# An antibody Fv against D-ribose pyranase

Our surface today lies on D-ribose pyranase from Actinomycetes. It is mostly loops, with acidic side chains around a proline and, nearby, a patch of isoleucine, tyrosine and arginine.

Here is the target: MLLNLDPVLTGRMLLALDEMGHGDAVVIADAHFTAAKLARKHLIDLPGLTSPRVLAAIRSVVVPDTYAPSLELMECPDGLLPVQSELIAAARLDGAEHRLVERFAFYDLAAEAELVIRTGETRIYGNAIFHKGVTPVPEQGGQA

And here is our starting Fv: VH: QITLKESGPTLVKPTQTLTLTCTVSGFSLEEVGLHWIRQPPGKALEWLGVISYQDRKYYNAAFMSRLTITKDNSKNQVVLTMNNMDPVDTATYYCARLPIVDDDEIYWGQGTLVTVSS VL: DIQMTQSPSSLSASVGDRVTITCKASQDIIYVLAWYQQKPGKAPKLLIYDADTLDTGVPDRFSGSGYGTDFTFTISSLQPEDIATYFCQQRQLSSRTFGQGTKLEIK

Computed backbone of the complex, before any changes:
Amino acid sequence: MLLNLDPVLTGRMLLALDEMGHGDAVVIADAHFTAAKLARKHLIDLPGLTSPRVLAAIRSVVVPDTYAPSLELMECPDGLLPVQSELIAAARLDGAEHRLVERFAFYDLAAEAELVIRTGETRIYGNAIFHKGVTPVPEQGGQA
Amino acid sequence: QITLKESGPTLVKPTQTLTLTCTVSGFSLEEVGLHWIRQPPGKALEWLGVISYQDRKYYNAAFMSRLTITKDNSKNQVVLTMNNMDPVDTATYYCARLPIVDDDEIYWGQGTLVTVSS
Amino acid sequence: DIQMTQSPSSLSASVGDRVTITCKASQDIIYVLAWYQQKPGKAPKLLIYDADTLDTGVPDRFSGSGYGTDFTFTISSLQPEDIATYFCQQRQLSSRTFGQGTKLEIK
């Protein structure tokens, strides 16, 4: 456990997130998603956590991409589900955009992700794709 | 008060195109999807398709070659178009709003019987 | 699309009997299944959603269970007003396919 970091953020997760470039994606998968089948690079299991909780932790150290929608959710035709509203809130987009994508298009996007996190989220449509932005450089860059 | 009402012809000749309109009130088509479902006399319910709140169309594969669903948010209307009607397409046609939250109710239109006579 | 197969297609039972209807999905739908009651000349009424959760106002003699592909609907003690056709419906994917229905009659 490290000071000033969300306890969800393990060393393996921090390494994977730090290695992601601008526009690279992390998938936050619900318990029903075939994450192992789609994870071509890195897979991390967090079965005791919900998908919005994990996204909030990632967002505490990663800024959203601003050149394209930084949060992508799988569309439920009936309407926006409560878990999806929670995911949007957890992403704290601050002017960045989200979009809802068709189910099979979502799978195609997820297959390109650098990191897949499998959560214990049991609500359907609890999946998200989050695209990393450019991390702001501190104004002073350190102590003089 | 949430309401849904189907309107359109009750008699269609074989090979003709059926057009049905669902007029809704009490909710926004920009927030919820709307389904078309039919039931042939004495037979099972058949889901035809949905137009999502994001204007995406999802069709039952058995009907997709001759089925189109469109909407006009300003008129609170969803339109079903089905080409090349056949006597086997005789059914009661419903529009419906299906639940999106645990306690949400399902809302059906009253249904309209469409007869395809040969 | 996901196909839903109900058993039996029709059923006769006496008032007070336990009635069981099954529904089988052609692929995994986890718990995302609904049960509807339809009386002649009326639109279907939702009874159960998410496989086992009763809709508001539905009597507790109705119950549901199942996960994955195999689902069961039960009336614990059949009442005369329960004469209807019962349908399952999957909601897992973008489609909303229905089972063939089960006609329930009182002896």
């Amino acid at each position: 456990m490290l000071l000033n970091l969300d306890p969800v953020l393990t060393g393996r997760m921090l390494l994977a997130l730090d290695e992601m470039g601008h526009g690279d994606a992390v998938v936050i998968a619900d318990a029903h998603f075939t994450a192992a089948k789609l994870a071509r690079k890195h897979l991390i299991d967090l079965p005791g956590l919900t998908s919005p909780r994990v996204l909030a932790a990632i967002r505490s150290v990663v800024v959203p991409d601003t050149y394209a929608p930084s949060l992508e959710l799988m569309e439920c035709p009936d309407g926006l589900l409560p878990v999806q509203s929670e995911l949007i809130a957890a992403a704290r987009l601050d002017g960045a955009e989200h979009r809802l994508v068709e189910r099979f298009a979502f799978y195609d996007l997820a297959a390109e992700a650098e990191l897949v996190i499998r959560t214990g989220e049991t609500r359907i449509y609890g999946n998200a794709i989050f695209h990393k932005g450019v991390t702001p450089v501190p104004e002073q860059g350190g102590q003089a | 008060q949430i309401t849904l009402k189907e309107s359109g012809p009750t008699l269609v000749k074989p090979t003709q195109t059926l057009t049905l309109t669902c007029t809704v009130s009490g909710f926004s088509l920009e927030e919820v999807g709307l389904h078309w479902i039919r039931q042939p006399p004495g037979k099972a319910l058949e889901w035809l398709g949905v137009i999502s709140y994001q204007d995406r169309k999802y069709y039952n594969a058995a009907f997709m070659s001759r089925l189109t669903i469109t909407k006009d948010n300003s008129k609170n209307q969803v339109v079903l178009t089905m080409n090349n009607m056949d006597p086997v397409d005789t059914a009661t046609y419903y529009c419906a709003r299906l639940p999106i939250v645990d306690d949400d109710e399902i809302y059906w239109g009253q249904g309209t019987l469409v007869t395809v006579s040969s | 699309d996901i196909q839903m197969t109900q058993s039996p297609s029709s059923l006769s039972a006496s008032v007070g009997d336990r009635v069981t209807i099954t529904c089988k999905a052609s692929q995994d739908i986890i718990y995302v299944l609904a049960w509807y009651q339809q009386k002649p000349g009326k639109a279907p009424k939702l009874l159960i959603y998410d496989a086992d959760t009763l809709d508001t106002g539905v009597p507790d003699r109705f119950s549901g269970s199942g996960y994955g592909t195999d689902f069961t609907f039960t009336i614990s003690s059949l009442q005369p007003e329960d004469i209807a056709t019962y349908f399952c419906q999957q909601r897992q994917l973008s489609s909303r396919t229905f089972g063939q229905g089960t006609k329930l009659e009182i002896k």

Every structure and binding effect I describe is computed by a prediction model, not measured in a laboratory. Numbering runs sequentially along each chain. Antibody residues are marked heavy or light; all others belong to the target.

## Heavy R56V

Heavy Arg56 forms a salt bridge with Glu75 and a hydrogen bond to the target's Leu100 backbone. The prediction labels R56V affinity-reducing. Valine still touches Glu75 but makes neither polar contact, which probably explains the loss.

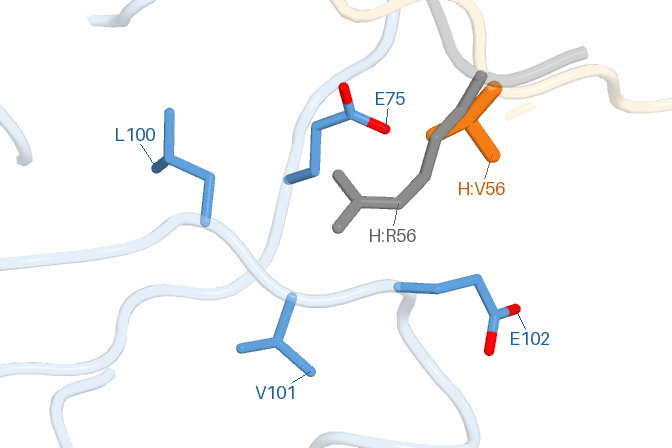
Heavy R56V beside target Glu75 and Leu100, with the old side chain gray, the new orange and target residues blue. Each close-up shows one of several predicted models, with close polar atoms joined by dashes; the text goes by what most predictions agree on, which may be fewer bonds.

## Light V32N

Light Val32 rests against Ile124. Under V32N, the modelled interface becomes weaker. Asparagine keeps that contact, but its polar amide is presumably a poorer partner for a hydrocarbon side chain.

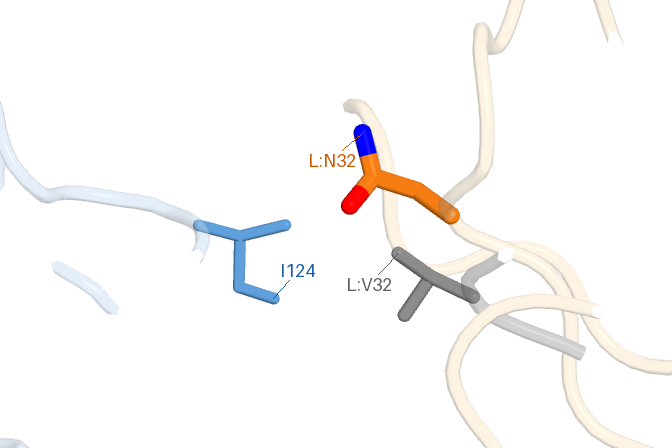
Light V32N beside Ile124.

## Light Y31W

Light Tyr31 hydrogen-bonds to the Thr122 backbone. Following Y31W, the predicted complex is about equally stable. Tryptophan trades that bond for packing against Ile124, apparently an even exchange, and we keep tyrosine.

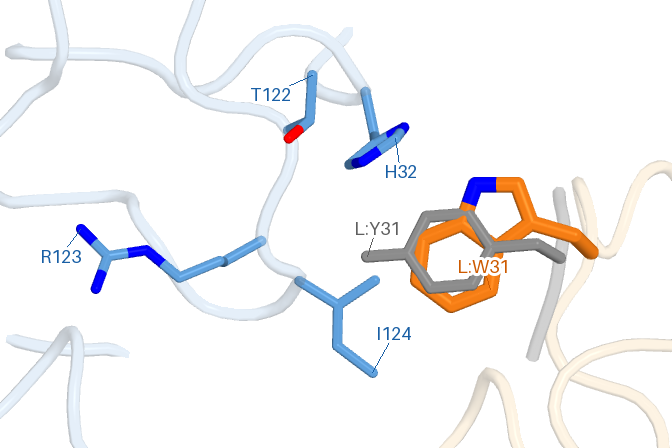
Light Y31W near Thr122 and Ile124.

## Heavy G33A and Y58R

Heavy Gly33 bonds backbone to backbone with Asp78, while heavy Tyr58 hydrogen-bonds to Glu75 and touches Pro77 and Glu102. Predicted affinity turns out far lower. This mutant cannot be placed reliably on the target, and we cannot separate the two mutations.

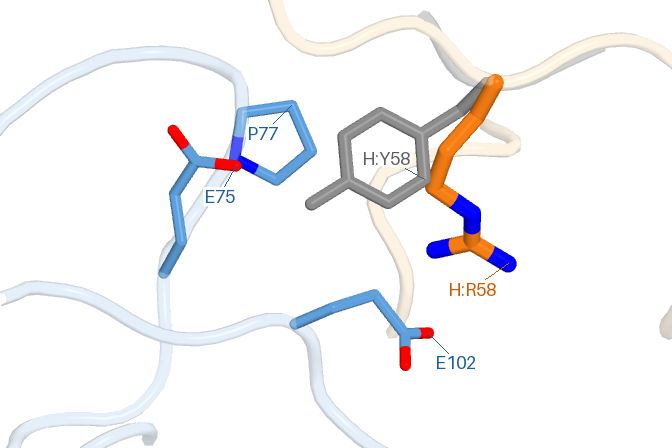
Heavy Y58R, overlaid on the earlier pose, near Glu75, Pro77 and Glu102.

## Heavy G33Y and light Q92F

Now the glycine that holds Asp78 changes along with light Gln92, which grazes Ile124 and Tyr125. The pair is predicted to be strongly affinity-reducing. No trustworthy pose emerges, so crowding at the glycine site is only a guess.

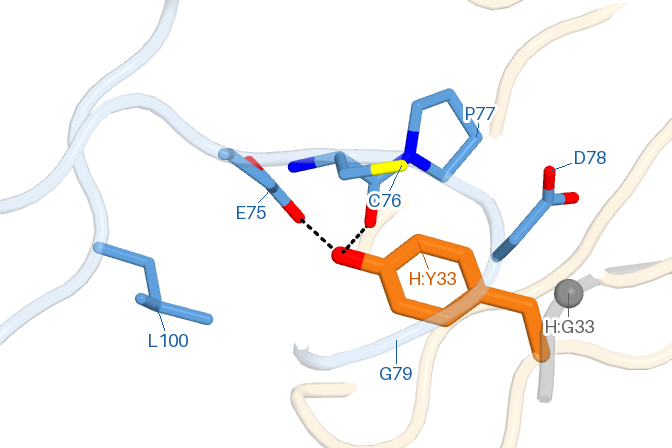
Heavy G33Y beside the Glu75 to Gly79 loop.

## Heavy V50W

Heavy Val50 sits against Pro77. Under V50W, we expect a much weaker interface. The binding geometry is uncertain, but tryptophan may simply be too large for the space beside the proline.

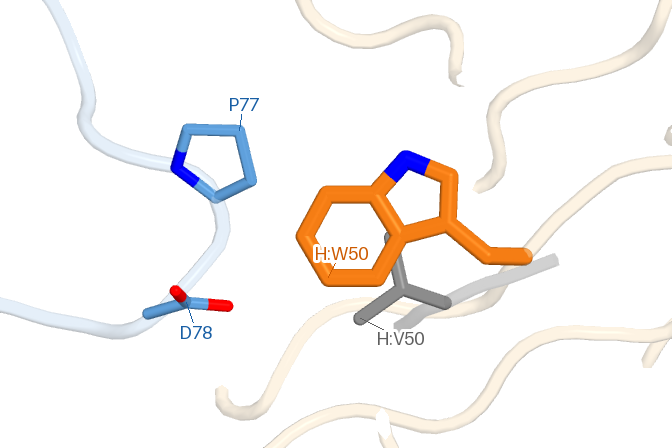
Heavy V50W near Pro77 and Asp78.

## Heavy I100R

Heavy Ile100 touches Asp78 and Leu81. Following I100R, the modelled complex is about as stable as before. Arginine retains both contacts, adds Gly79 and bonds to the Leu80 backbone, while heavy Val101 reaches Ile124. The cost of confining a flexible, charged side chain may cancel these gains. Our working design remains the original.

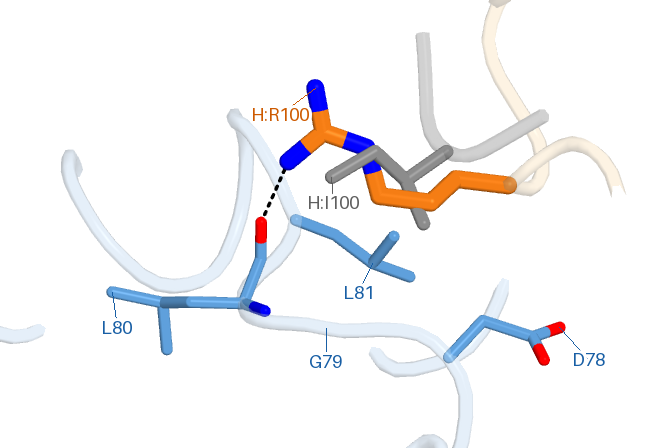
Heavy I100R beside the Asp78 to Leu81 stretch.

## Heavy I100L

What if that same isoleucine, against Asp78 and Leu81, becomes leucine? Predicted affinity turns out higher, and this becomes the working design. Leucine meets Cys76, Ile124 and Tyr125 instead. Since the two residues are isomers, shape is the likely reason.

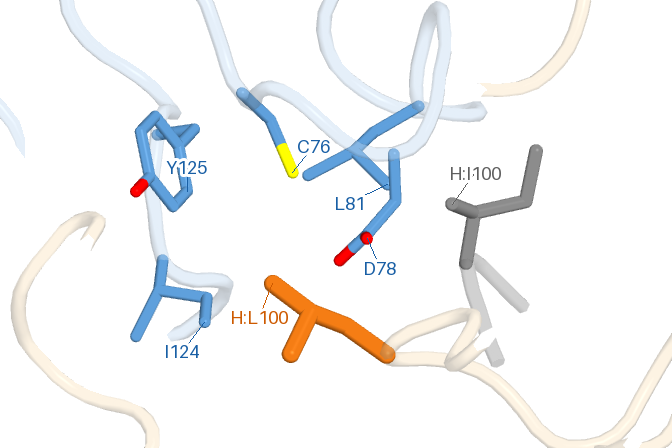
Heavy I100L near Cys76, Ile124 and Tyr125, with the old binder overlaid on the new pose.

## Light L93F and S94D

Light Leu93 lies against Arg103, and light Ser94 against Pro77. The computed verdict is affinity-enhancing, so we carry both mutations forward. Phenylalanine only brushes Arg103 and Tyr125. Aspartate keeps the Pro77 contact, forms a salt bridge with Arg103 and hydrogen-bonds to Tyr125. Those bonds may outweigh repulsion from nearby Glu102 and lost heavy-chain contacts with Pro77 and Glu102, though neither mutation is tested alone.

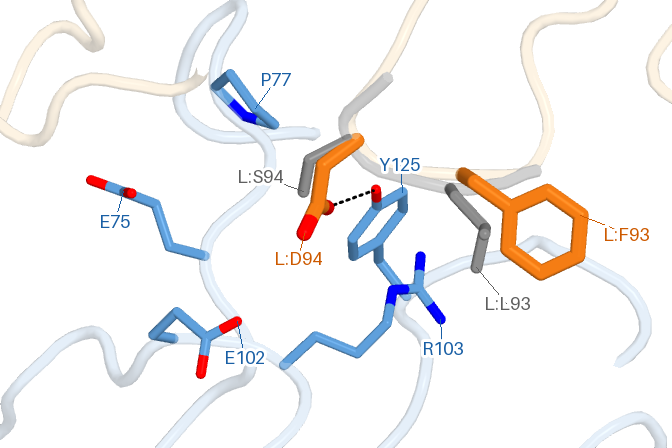
Light L93F and S94D near Glu102, Arg103 and Tyr125.

## Heavy Y53L and light Q92Y

Heavy Tyr53 covers Gly79 and Leu80, while light Gln92 makes a backbone hydrogen bond with Arg103. Under this pair, the predicted interface becomes stronger, and both join the working design.

Leucine now meets target Leu100, and tyrosine meets Ile124, as does light Ile30. Heavy Gln54 gains hydrogen bonds to Glu75 and the target's Leu100 backbone. Heavy Arg56 loses its bond to that backbone, and light Asp94 releases Arg103 and Tyr125. The benefit may lie in the whole rearrangement.

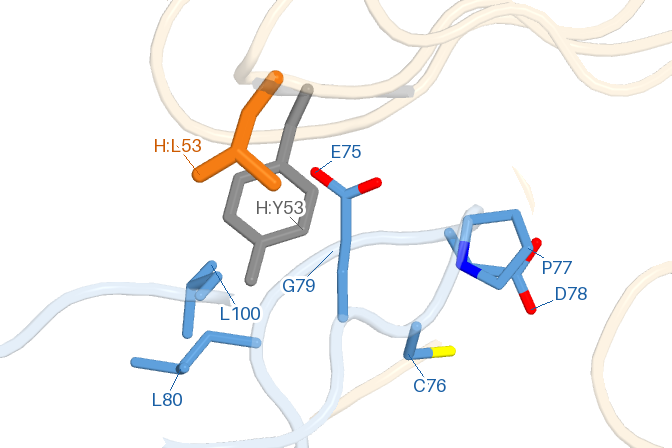
Heavy Y53L near target Gly79, Leu80 and Leu100.

## Heavy L53Q and light F93S

Heavy Leu53 touches target Leu100. Light Phe93 by now nestles among Met74, Arg103, Ile124 and Tyr125, with a backbone hydrogen bond to the last. Following these mutations, the modelled complex is less stable. Glutamine shifts to Gly79, serine merely grazes Arg103, and light Tyr92 leaves Ile124. Lost hydrophobic packing on either chain could be responsible.

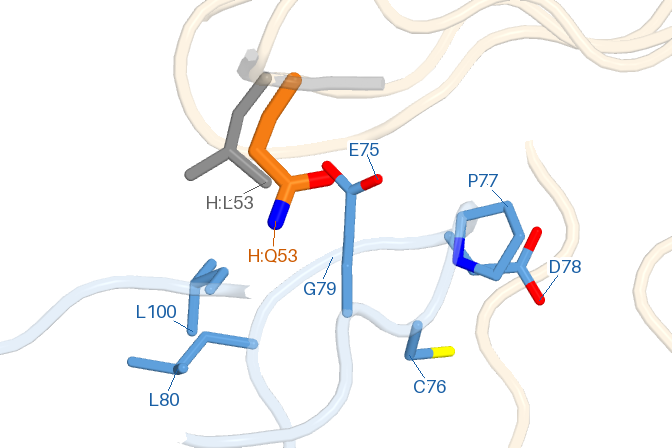
Heavy L53Q near target Gly79 and Leu100.

## Heavy G33N

We return to heavy Gly33 and its backbone bond with Asp78. Computed affinity following G33N turns out lower. Asparagine bonds to the Cys76 and Pro77 backbones instead, and heavy Ser52 loses Pro77. Adding a side chain seems to disturb the close fit against this loop.

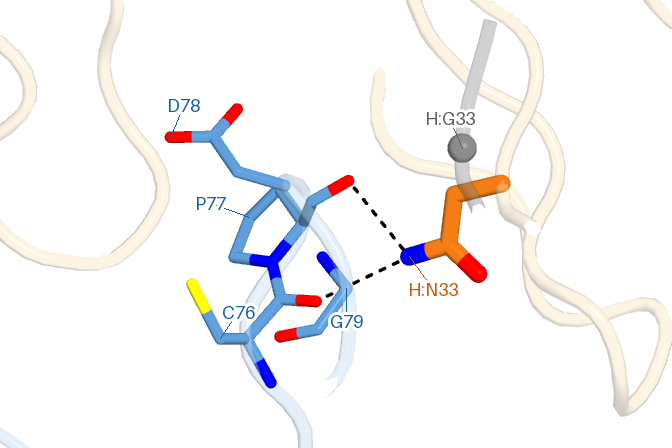
Heavy G33N beside Cys76, Pro77 and Asp78.

## Heavy R56P and light I30L

Heavy Arg56 pairs with Glu75 and touches Glu102; light Ile30 contacts His32 and Ile124. The prediction marks this mutant sharply affinity-reducing. Proline touches Glu75 without a salt bridge, and leucine retains only His32. Heavy Gln54 also loses its Glu75 bond, and light Phe93 leaves Met74 and Arg103. The missing charge probably contributes, as with heavy R56V.

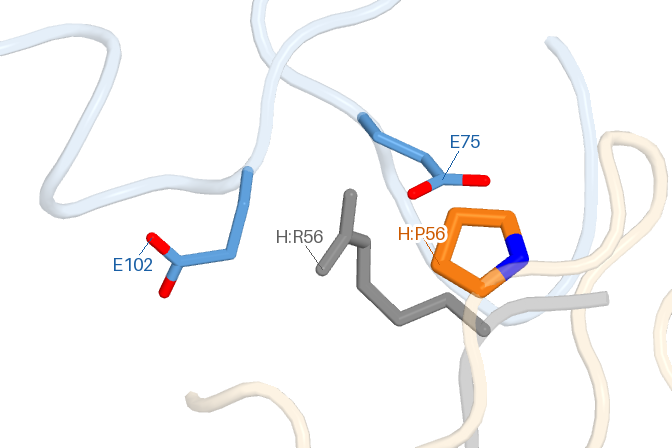
Heavy R56P near Glu75 and Glu102.

## Heavy Q54I and light F93I

Heavy Gln54 hydrogen-bonds to Glu75 and the target's Leu100 backbone, while light Phe93 spans Met74, Arg103, Ile124 and Tyr125. With isoleucine at both, the modelled interface becomes much weaker. Heavy Ile54 keeps the packing without the bonds, and light Ile93 reaches only Arg103. Hydrophobicity alone apparently cannot replace the amide and ring together.

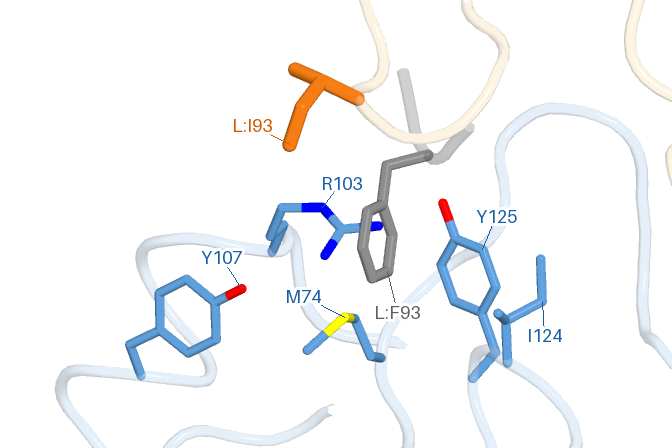
Light F93I near Met74, Arg103, Ile124 and Tyr125.

## Heavy V101T and light F93S

Heavy Val101 leans on Pro82, and light Phe93 occupies that same patch around Tyr125. Following these mutations, the predicted complex is far less stable. Threonine only skims Leu81 and Pro82, serine finds no lasting contact, and light Ile30 loses Ile124. Both polar replacements plausibly sacrifice useful packing.

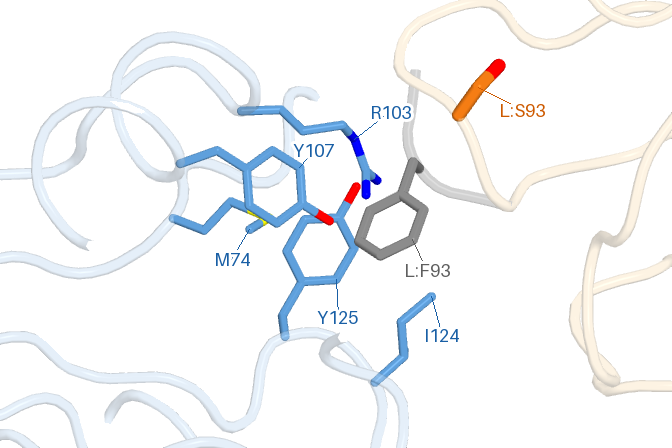
Light F93S near Met74, Arg103, Ile124 and Tyr125.

## What this target wants

The best design combines heavy Y53L and I100L with light Q92Y, L93F and S94D, and its predicted binding is far better than at the start.

Here is its sequence: VH: QITLKESGPTLVKPTQTLTLTCTVSGFSLEEVGLHWIRQPPGKALEWLGVISLQDRKYYNAAFMSRLTITKDNSKNQVVLTMNNMDPVDTATYYCARLPLVDDDEIYWGQGTLVTVSS VL: DIQMTQSPSSLSASVGDRVTITCKASQDIIYVLAWYQQKPGKAPKLLIYDADTLDTGVPDRFSGSGYGTDFTFTISSLQPEDIATYFCQQRYFDSRTFGQGTKLEIK

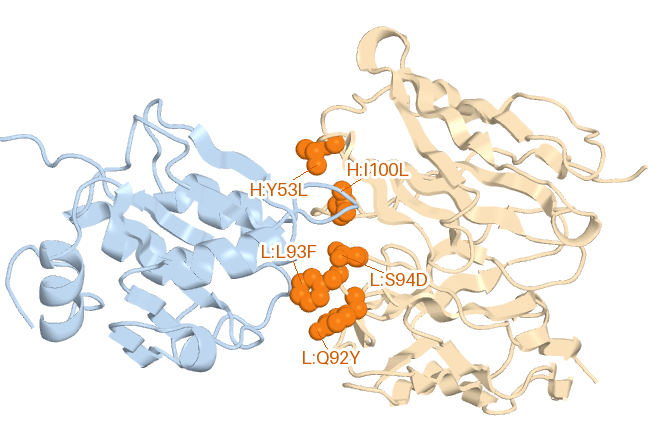
The final complex, with the target pale blue, the binder pale orange and mutated side chains as orange spheres.

Around the acidic loop, the predictions favor polar partners: heavy Arg56, Gln54, Ser52 and Tyr58 for Glu75, and heavy His35, light Arg96 and the heavy Gly33 backbone for Asp78.

Elsewhere they favor well-shaped hydrophobic side chains: heavy Val50 on Pro77, heavy Val101 on Pro82, heavy Leu53 on target Leu100, and light Val32, Tyr92 and Phe93 around Ile124. Heavy position 100 prefers leucine, which ends up against Asp78, Gly79 and Leu81, so its earlier contacts may not explain its advantage. Light Asp94 ends near Glu102 without its salt bridge, leaving its value uncertain.

The predictions discourage adding a side chain at heavy 33, adding bulk at heavy 50, removing the charge at heavy 56, or putting an amide at light 32. Every mutant that loses the light Phe93 ring also fares worse, though always alongside another mutation.